Side-chain swaps in a minibinder against a Sutterella wadsworthensis glycosyltransferase

The target is a glycosyltransferase from Sutterella wadsworthensis, or possibly one domain of it.

Target sequence: MSRSEKRQHLLIEAFAQLQSKFPDWKIEFWGDTSIDSDYIRELKGLIHRLGLERQIRICGQTNTVSAVIARASIFALPSPKEGFPLALCESLAVGVPVVCFRSCPGANHLVRDHENGLLAEDSVDSFALSLETLMQDEALRQQLGRQGIEDMKAYAPEKIWNQWESVLDNVIRQHEPHQP

Starting binder: SDPDDPDDPLGTLARMQEASFAQKLFLEALRGERTNAEGVAALRGVLRIVRIDLPPGDARRDRLVAAFERAIELVQ

All structures and binding effects below were computed, and none was measured.

The first step was L54F, at a binder loop leucine that only grazed the target's W161. The swap seemed not to matter for predicted binding, so the starting design stayed. The phenylalanine settled against W161, but the binder's R60 lost its contact with that ring, so one contact may simply have replaced another.

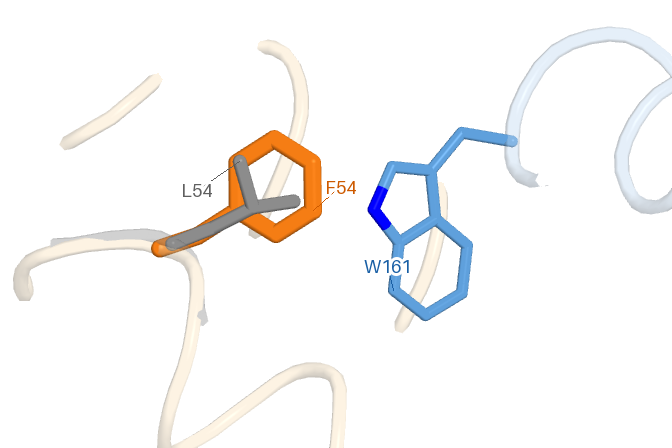
L54F beside target W161, with the old binder laid onto the new pose, the old side chain gray, the new one orange and target residues blue. Throughout, dashed lines are the polar contacts of just the one model drawn; the discussion ignores those that don't recur across predictions.

Next came Q17A/E18Q in binder helix 1. Q17 had touched the target's F84, L110 and Y155, and E18 had touched F84. I'd call the pair a predicted winner, and it became the best design so far. A17 kept F84 and Y155, while Q18 kept F84 and added L86. Elsewhere, binder S1 gained a hydrogen bond to target E90, binder F21 reached F84 and binder L54 met W161. Less bulk and charge may suit this greasy patch, though neither swap was tried alone.

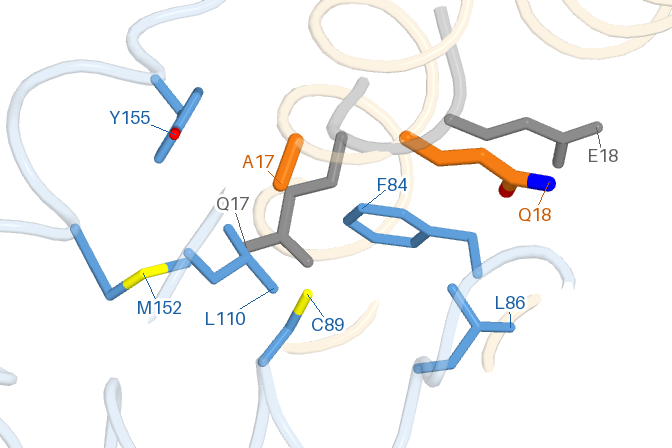
Q17A/E18Q with target F84, L86, C89, L110, M152 and Y155.

F21L changed a helix 1 ring that lay against target F84, P105, G106 and H109. The resulting binder was predicted to be about as tight as the best design so far, and the swap was dropped. Leucine held on to F84 and H109, which suggests the other contacts added little.

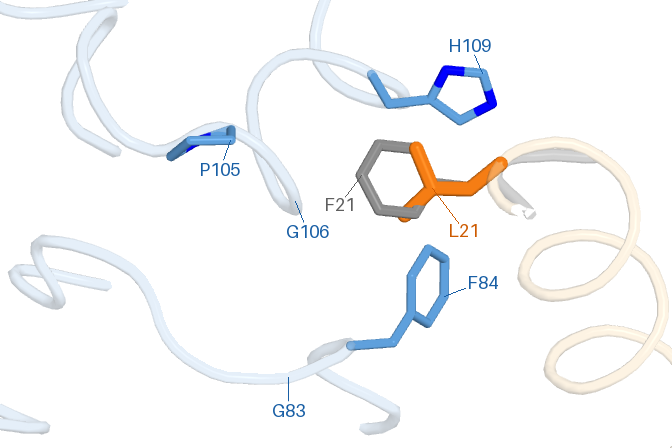
F21L with target G83, F84, P105, G106 and H109.

A22Y replaced a helix 1 alanine at the fringe of target W164. It appeared to make no real difference to modelled binding and was not kept. Even the much larger tyrosine only brushed W164, so its ring apparently found little to grip.

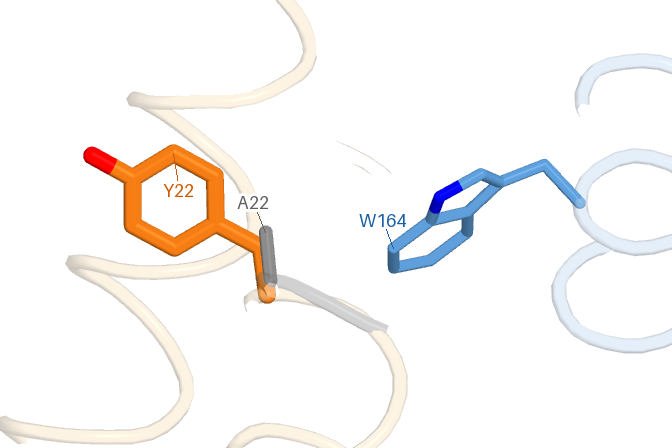
A22Y near target W164.

S20L altered a helix 1 serine resting on target Y155. I'd count it a loser in the prediction, and serine stayed. Leucine touched both Y155 and I160, but the binder's F21 came away from target H109. My guess is that the extra bulk nudged the helix out of its preferred position.

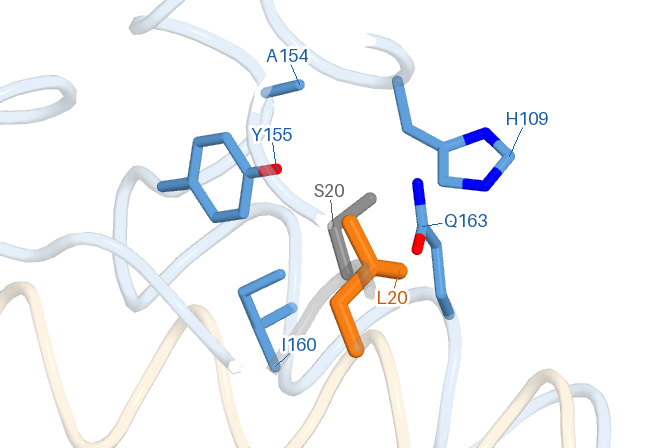
S20L with target H109, A154, Y155, I160 and Q163.

M16F/F21M made two changes in helix 1. M16 had nestled among target Y155, P157, I160 and W161, while F21 had touched F84, P105, G106 and H109. This binder was predicted to be looser and was discarded. F16 kept the methionine's partners and M21 lost only P105, but binder L13 left Y155 and binder V46 left W161. Since position 21 had tolerated leucine, I suspect the rigid ring at 16, though the pair cannot prove it.

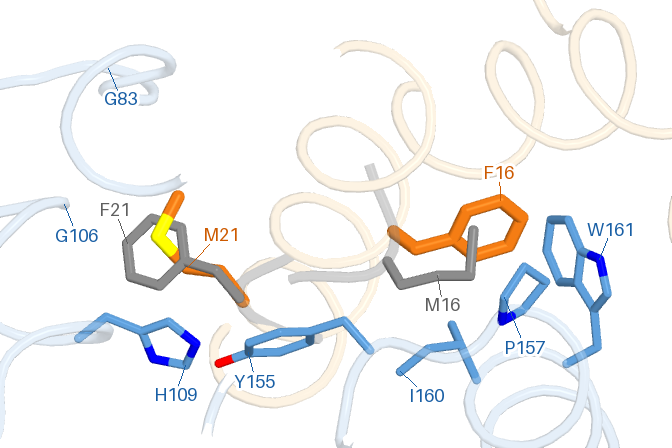
M16F/F21M with target G83, G106, H109, Y155, P157, I160 and W161.

M16W/R70S changed the same methionine along with a helix 3 arginine that leaned on target I172. The pair seemed to hurt predicted binding badly and was rejected. S70 still touched I172, but W16 retained only P157 and I160. Binder L13, A17 and L54 lost contacts with Y155, F84 and W161 respectively, while binder A19 picked up W161 and A22 picked up F84. That reshuffling looks like an oversized ring displacing the helix, although R70S may share the blame.

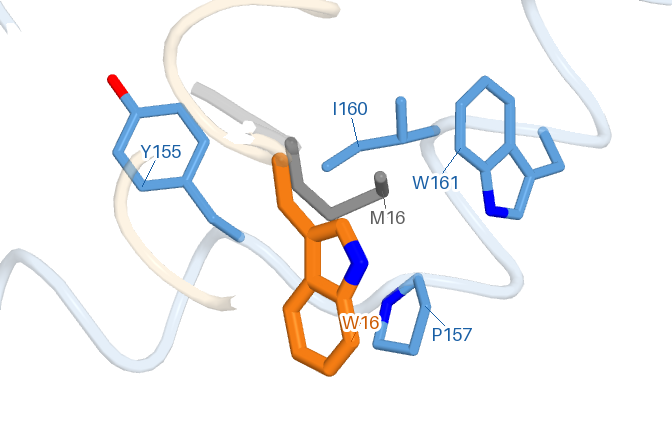
M16W with target Y155, P157, I160 and W161.

In Q23N/L43F, the helix 1 glutamine had touched target W164 and V167, and the helix 2 leucine had touched W164. I'd call this a predicted loser, and neither swap was kept. Both new residues met W164, but N23 fell short of V167. Binder F26 also lost W164, and binder V46 lost W161. The larger F43 may have crowded its neighbours, and asparagine is a poorer helix former than glutamine, so either could be responsible.

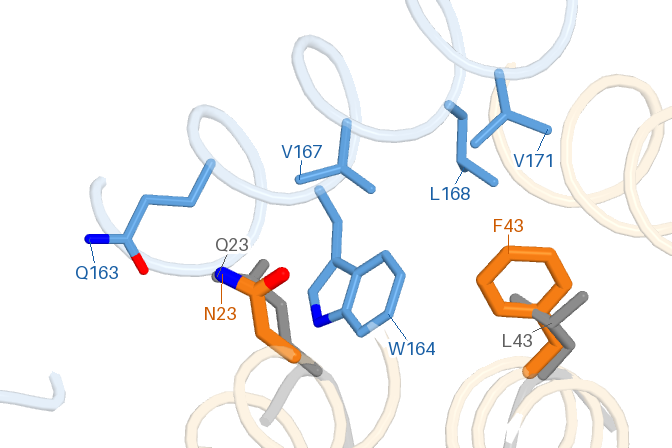
Q23N/L43F with target Q163, W164, V167, L168 and V171.

F26W enlarged a helix 1 ring lying across target W164, V167 and V171. The binder was expected to hold about as tightly as before, so phenylalanine stayed. Tryptophan kept those partners and added L168, and binder L30 reached V171. There seems to be room for a bigger ring here, but no clear reward for it.

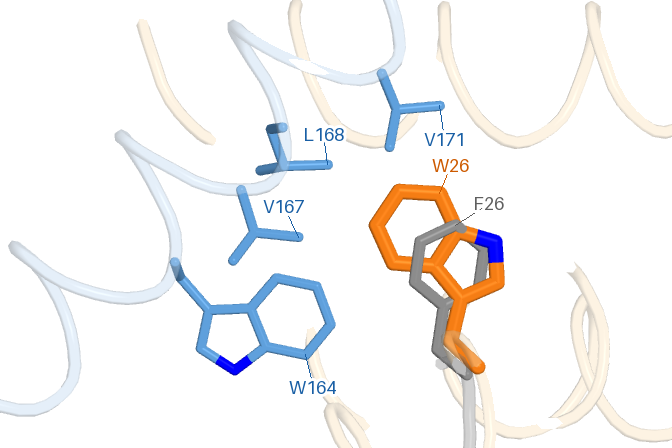
F26W with target W164, V167, L168 and V171.

A22L returned to the helix 1 alanine that skimmed target W164. It seemed to help predicted binding and joined Q17A/E18Q in the best design so far. Leucine itself still only skimmed W164. The changes were elsewhere, with binder R70 and L74 reaching target E176 and binder L13 leaving Y155. A small shift in how the binder sits is possible, but the local contacts don't explain why leucine helped when tyrosine had not.

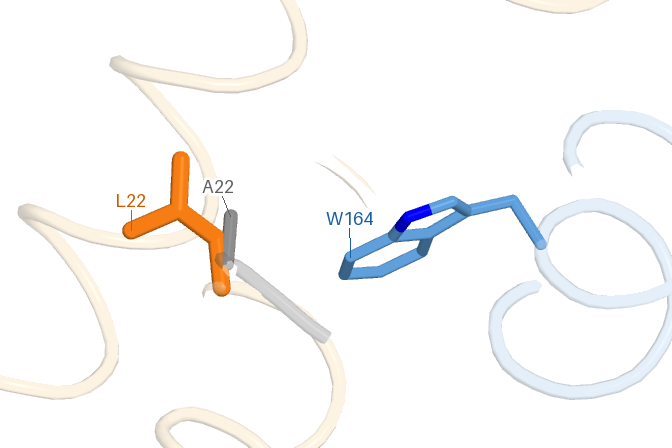
A22L near target W164.

Q23F put a ring in place of the helix 1 glutamine lying against target W164 and V167. I'd rate it a loser for modelled binding, and it was dropped. Phenylalanine kept both partners and added Q163, while binder L30 reached V171. Those gains don't account for the result. Perhaps this position is better suited to a polar side chain than to a bulky aromatic one.

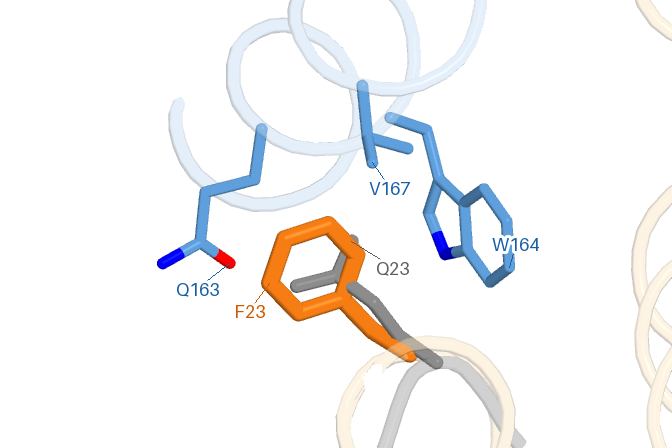
Q23F with target Q163, W164 and V167.

S1E changed the binder's N-terminal serine, which was hydrogen-bonded to target E90. The resulting binder was predicted to be about as tight, and serine was retained. Glutamate gave up that bond and only grazed target N63, as might be expected of an acid avoiding another acid. Binder L74 also lost E176. The bond from this loop was probably worth little.

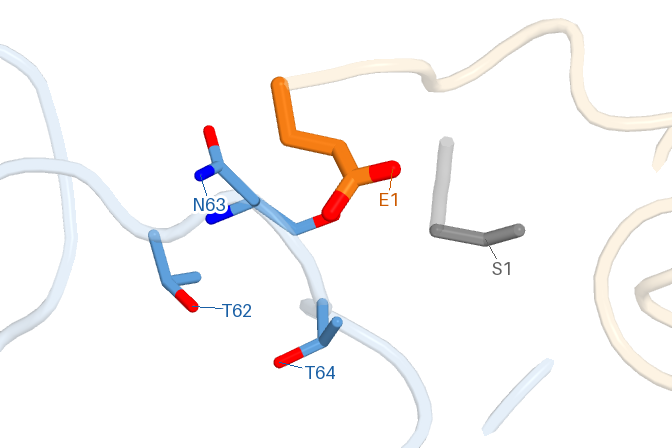
S1E near target T62, N63 and T64, with the old binder laid onto the new pose.

L10I swapped a helix 1 leucine that sat against target S66, A93 and V94. It appeared to help computed binding and was carried forward, alongside Q17A/E18Q/A22L, in the best design so far. Isoleucine kept all those partners and also touched E90. The two side chains are the same size, so branching closer to the backbone probably fits this patch better.

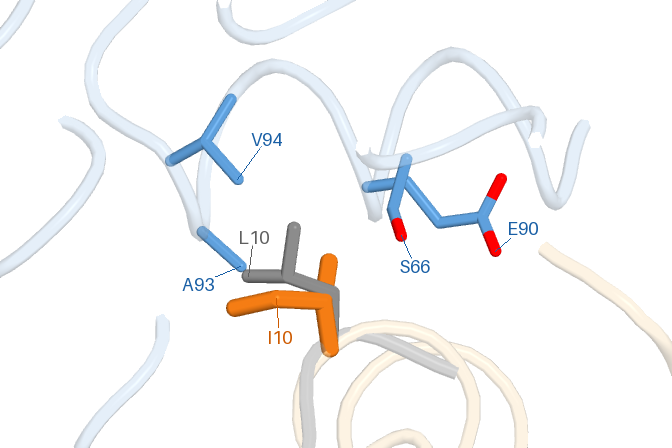
L10I with target S66, E90, A93 and V94.

A71V enlarged a helix 3 alanine that came just within reach of target L168 and V171. I'd call it neutral for predicted binding, and it was left out. Valine made fuller contact with both and added I172. Its weaker preference for helices may have offset the extra hydrophobic contact.

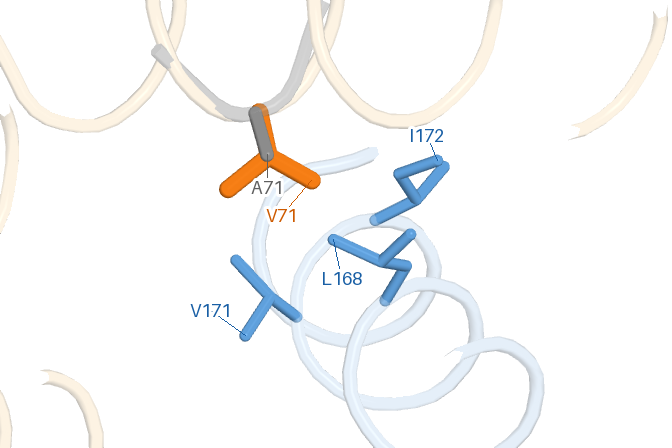
A71V with target L168, V171 and I172.

A14N/R15H changed neighbours in helix 1. A14 had been tucked against target C89 and E90, while R15 had only brushed L86. This binder was predicted to be looser than the best design so far and was set aside. N14 hydrogen-bonded to the backbone of target F84 and touched L86 and C89, while H15 made no lasting contact. Binder P3 gained L86 and binder L13 gained C89 and M152, but binder I10 lost S66, A93 and V94. Unseating I10 probably outweighed the gains, though I can't assign that to one swap.

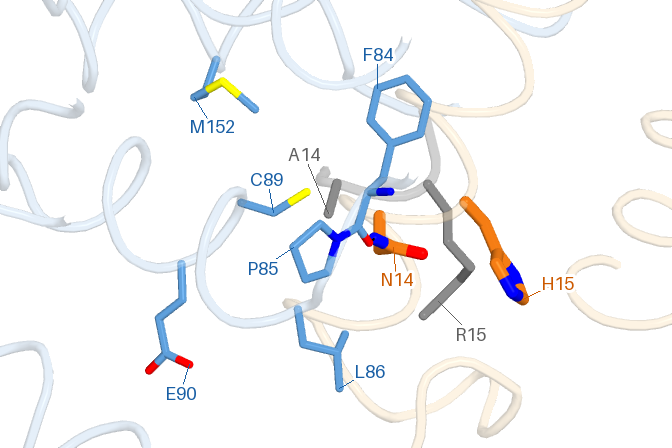
A14N/R15H with target F84, P85, L86, C89, E90 and M152.

Q23S shortened the helix 1 glutamine that touched target W164 and V167. It seemed not to matter for predicted binding, and glutamine stayed. Serine touched only W164, so the V167 contact looks dispensable. That makes its loss an unlikely explanation for the earlier Q23N/L43F result.

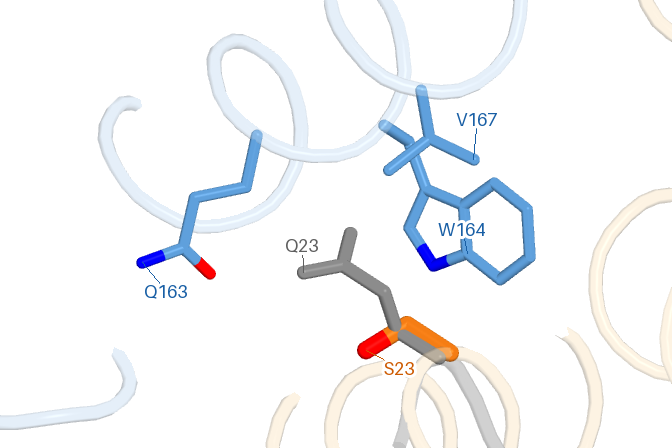
Q23S with target Q163, W164 and V167.

A14E/S20P replaced two small helix 1 residues, the alanine against target C89 and E90 and the serine against Y155. I'd call it a heavy loser in the prediction, and it was discarded. E14 touched L86 but sat near the like charge of target E90, and P20 touched Y155 and I160. Binder I10 again lost S66, A93 and V94, as it had the other time position 14 grew. Charge repulsion and a proline disrupting the helix are both plausible causes, and this step doesn't separate them.

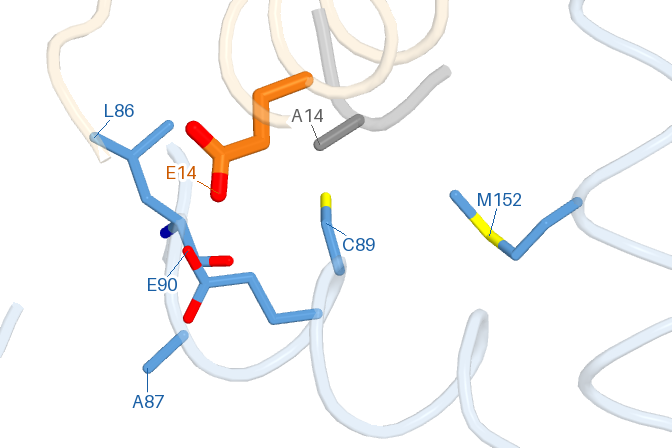
A14E with target L86, A87, C89, E90 and M152.

T35S/D58N changed two binder loop residues, neither in consistent contact with the target. The binder was predicted to be about as tight as before, and the swaps were not kept. The new residues also stayed clear of the target, as one might expect of mild changes away from the interface.

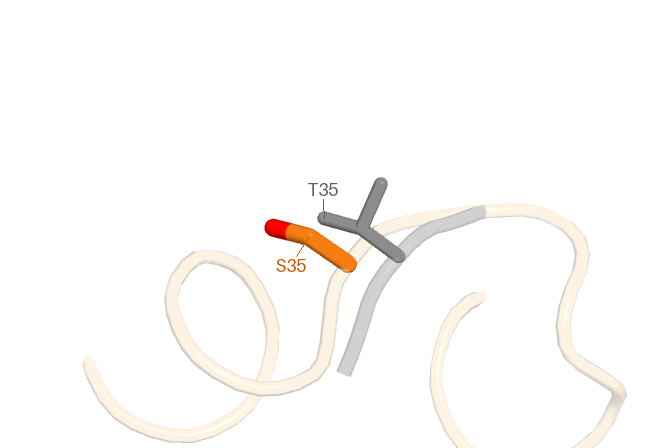
T35S, with no target residue close enough to be drawn.

The best design overall carried L10I/Q17A/E18Q/A22L. It was predicted to bind far better than the starting design, with a confidently modelled interface.

Final binder: SDPDDPDDPIGTLARMAQASFLQKLFLEALRGERTNAEGVAALRGVLRIVRIDLPPGDARRDRLVAAFERAIELVQ

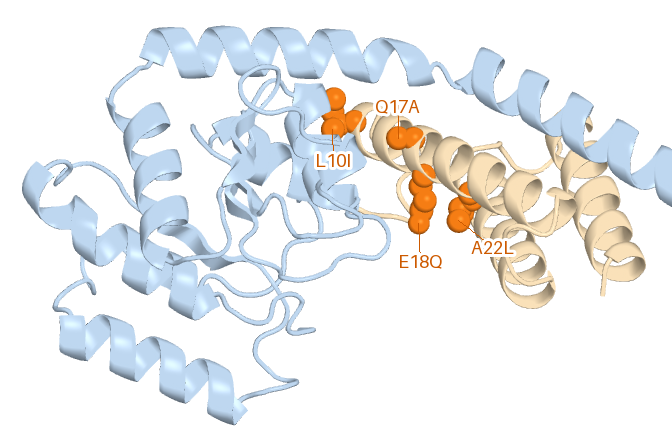
The whole final complex, with the target pale blue, the binder pale orange and side chains that differ from the start as orange spheres.

The predictions favor a binder that covers the target's W161 and W164 and the nearby V167, L168, V171 and I172 with hydrophobic side chains. Here those came from binder M16, F26, L43, V46, I49, V50, L54, L64, A67, F68 and L74, many of which were never varied. At the edges, binder R60 formed salt bridges with target E158 and E165, and binder R70 formed one with E176.

Along binder helix 1, fit seemed to count for more than size. The predictions favor isoleucine at 10 against target S66, E90, A93 and V94, alanine at 14 against C89 and E90, and flexible methionine at 16 among Y155, P157, I160 and W161. They also favor alanine at 17 paired with glutamine at 18 over target F84, serine at 20, and leucine at 22, though the reason for that leucine is unclear. Position 21 accepted phenylalanine or leucine, and 23 accepted glutamine or serine.

The predictions argue against leucine at binder position 20 and phenylalanine at 23. On the weaker evidence of paired swaps, they also argue against rings at 16 or 43, asparagine at 23, proline at 20, and larger residues at 14, especially an acid beside target E90. Extra bulk at 26, 54 or 71 added contacts with no clear predicted gain, so a new contact is worth judging by what happens to the rest of the interface.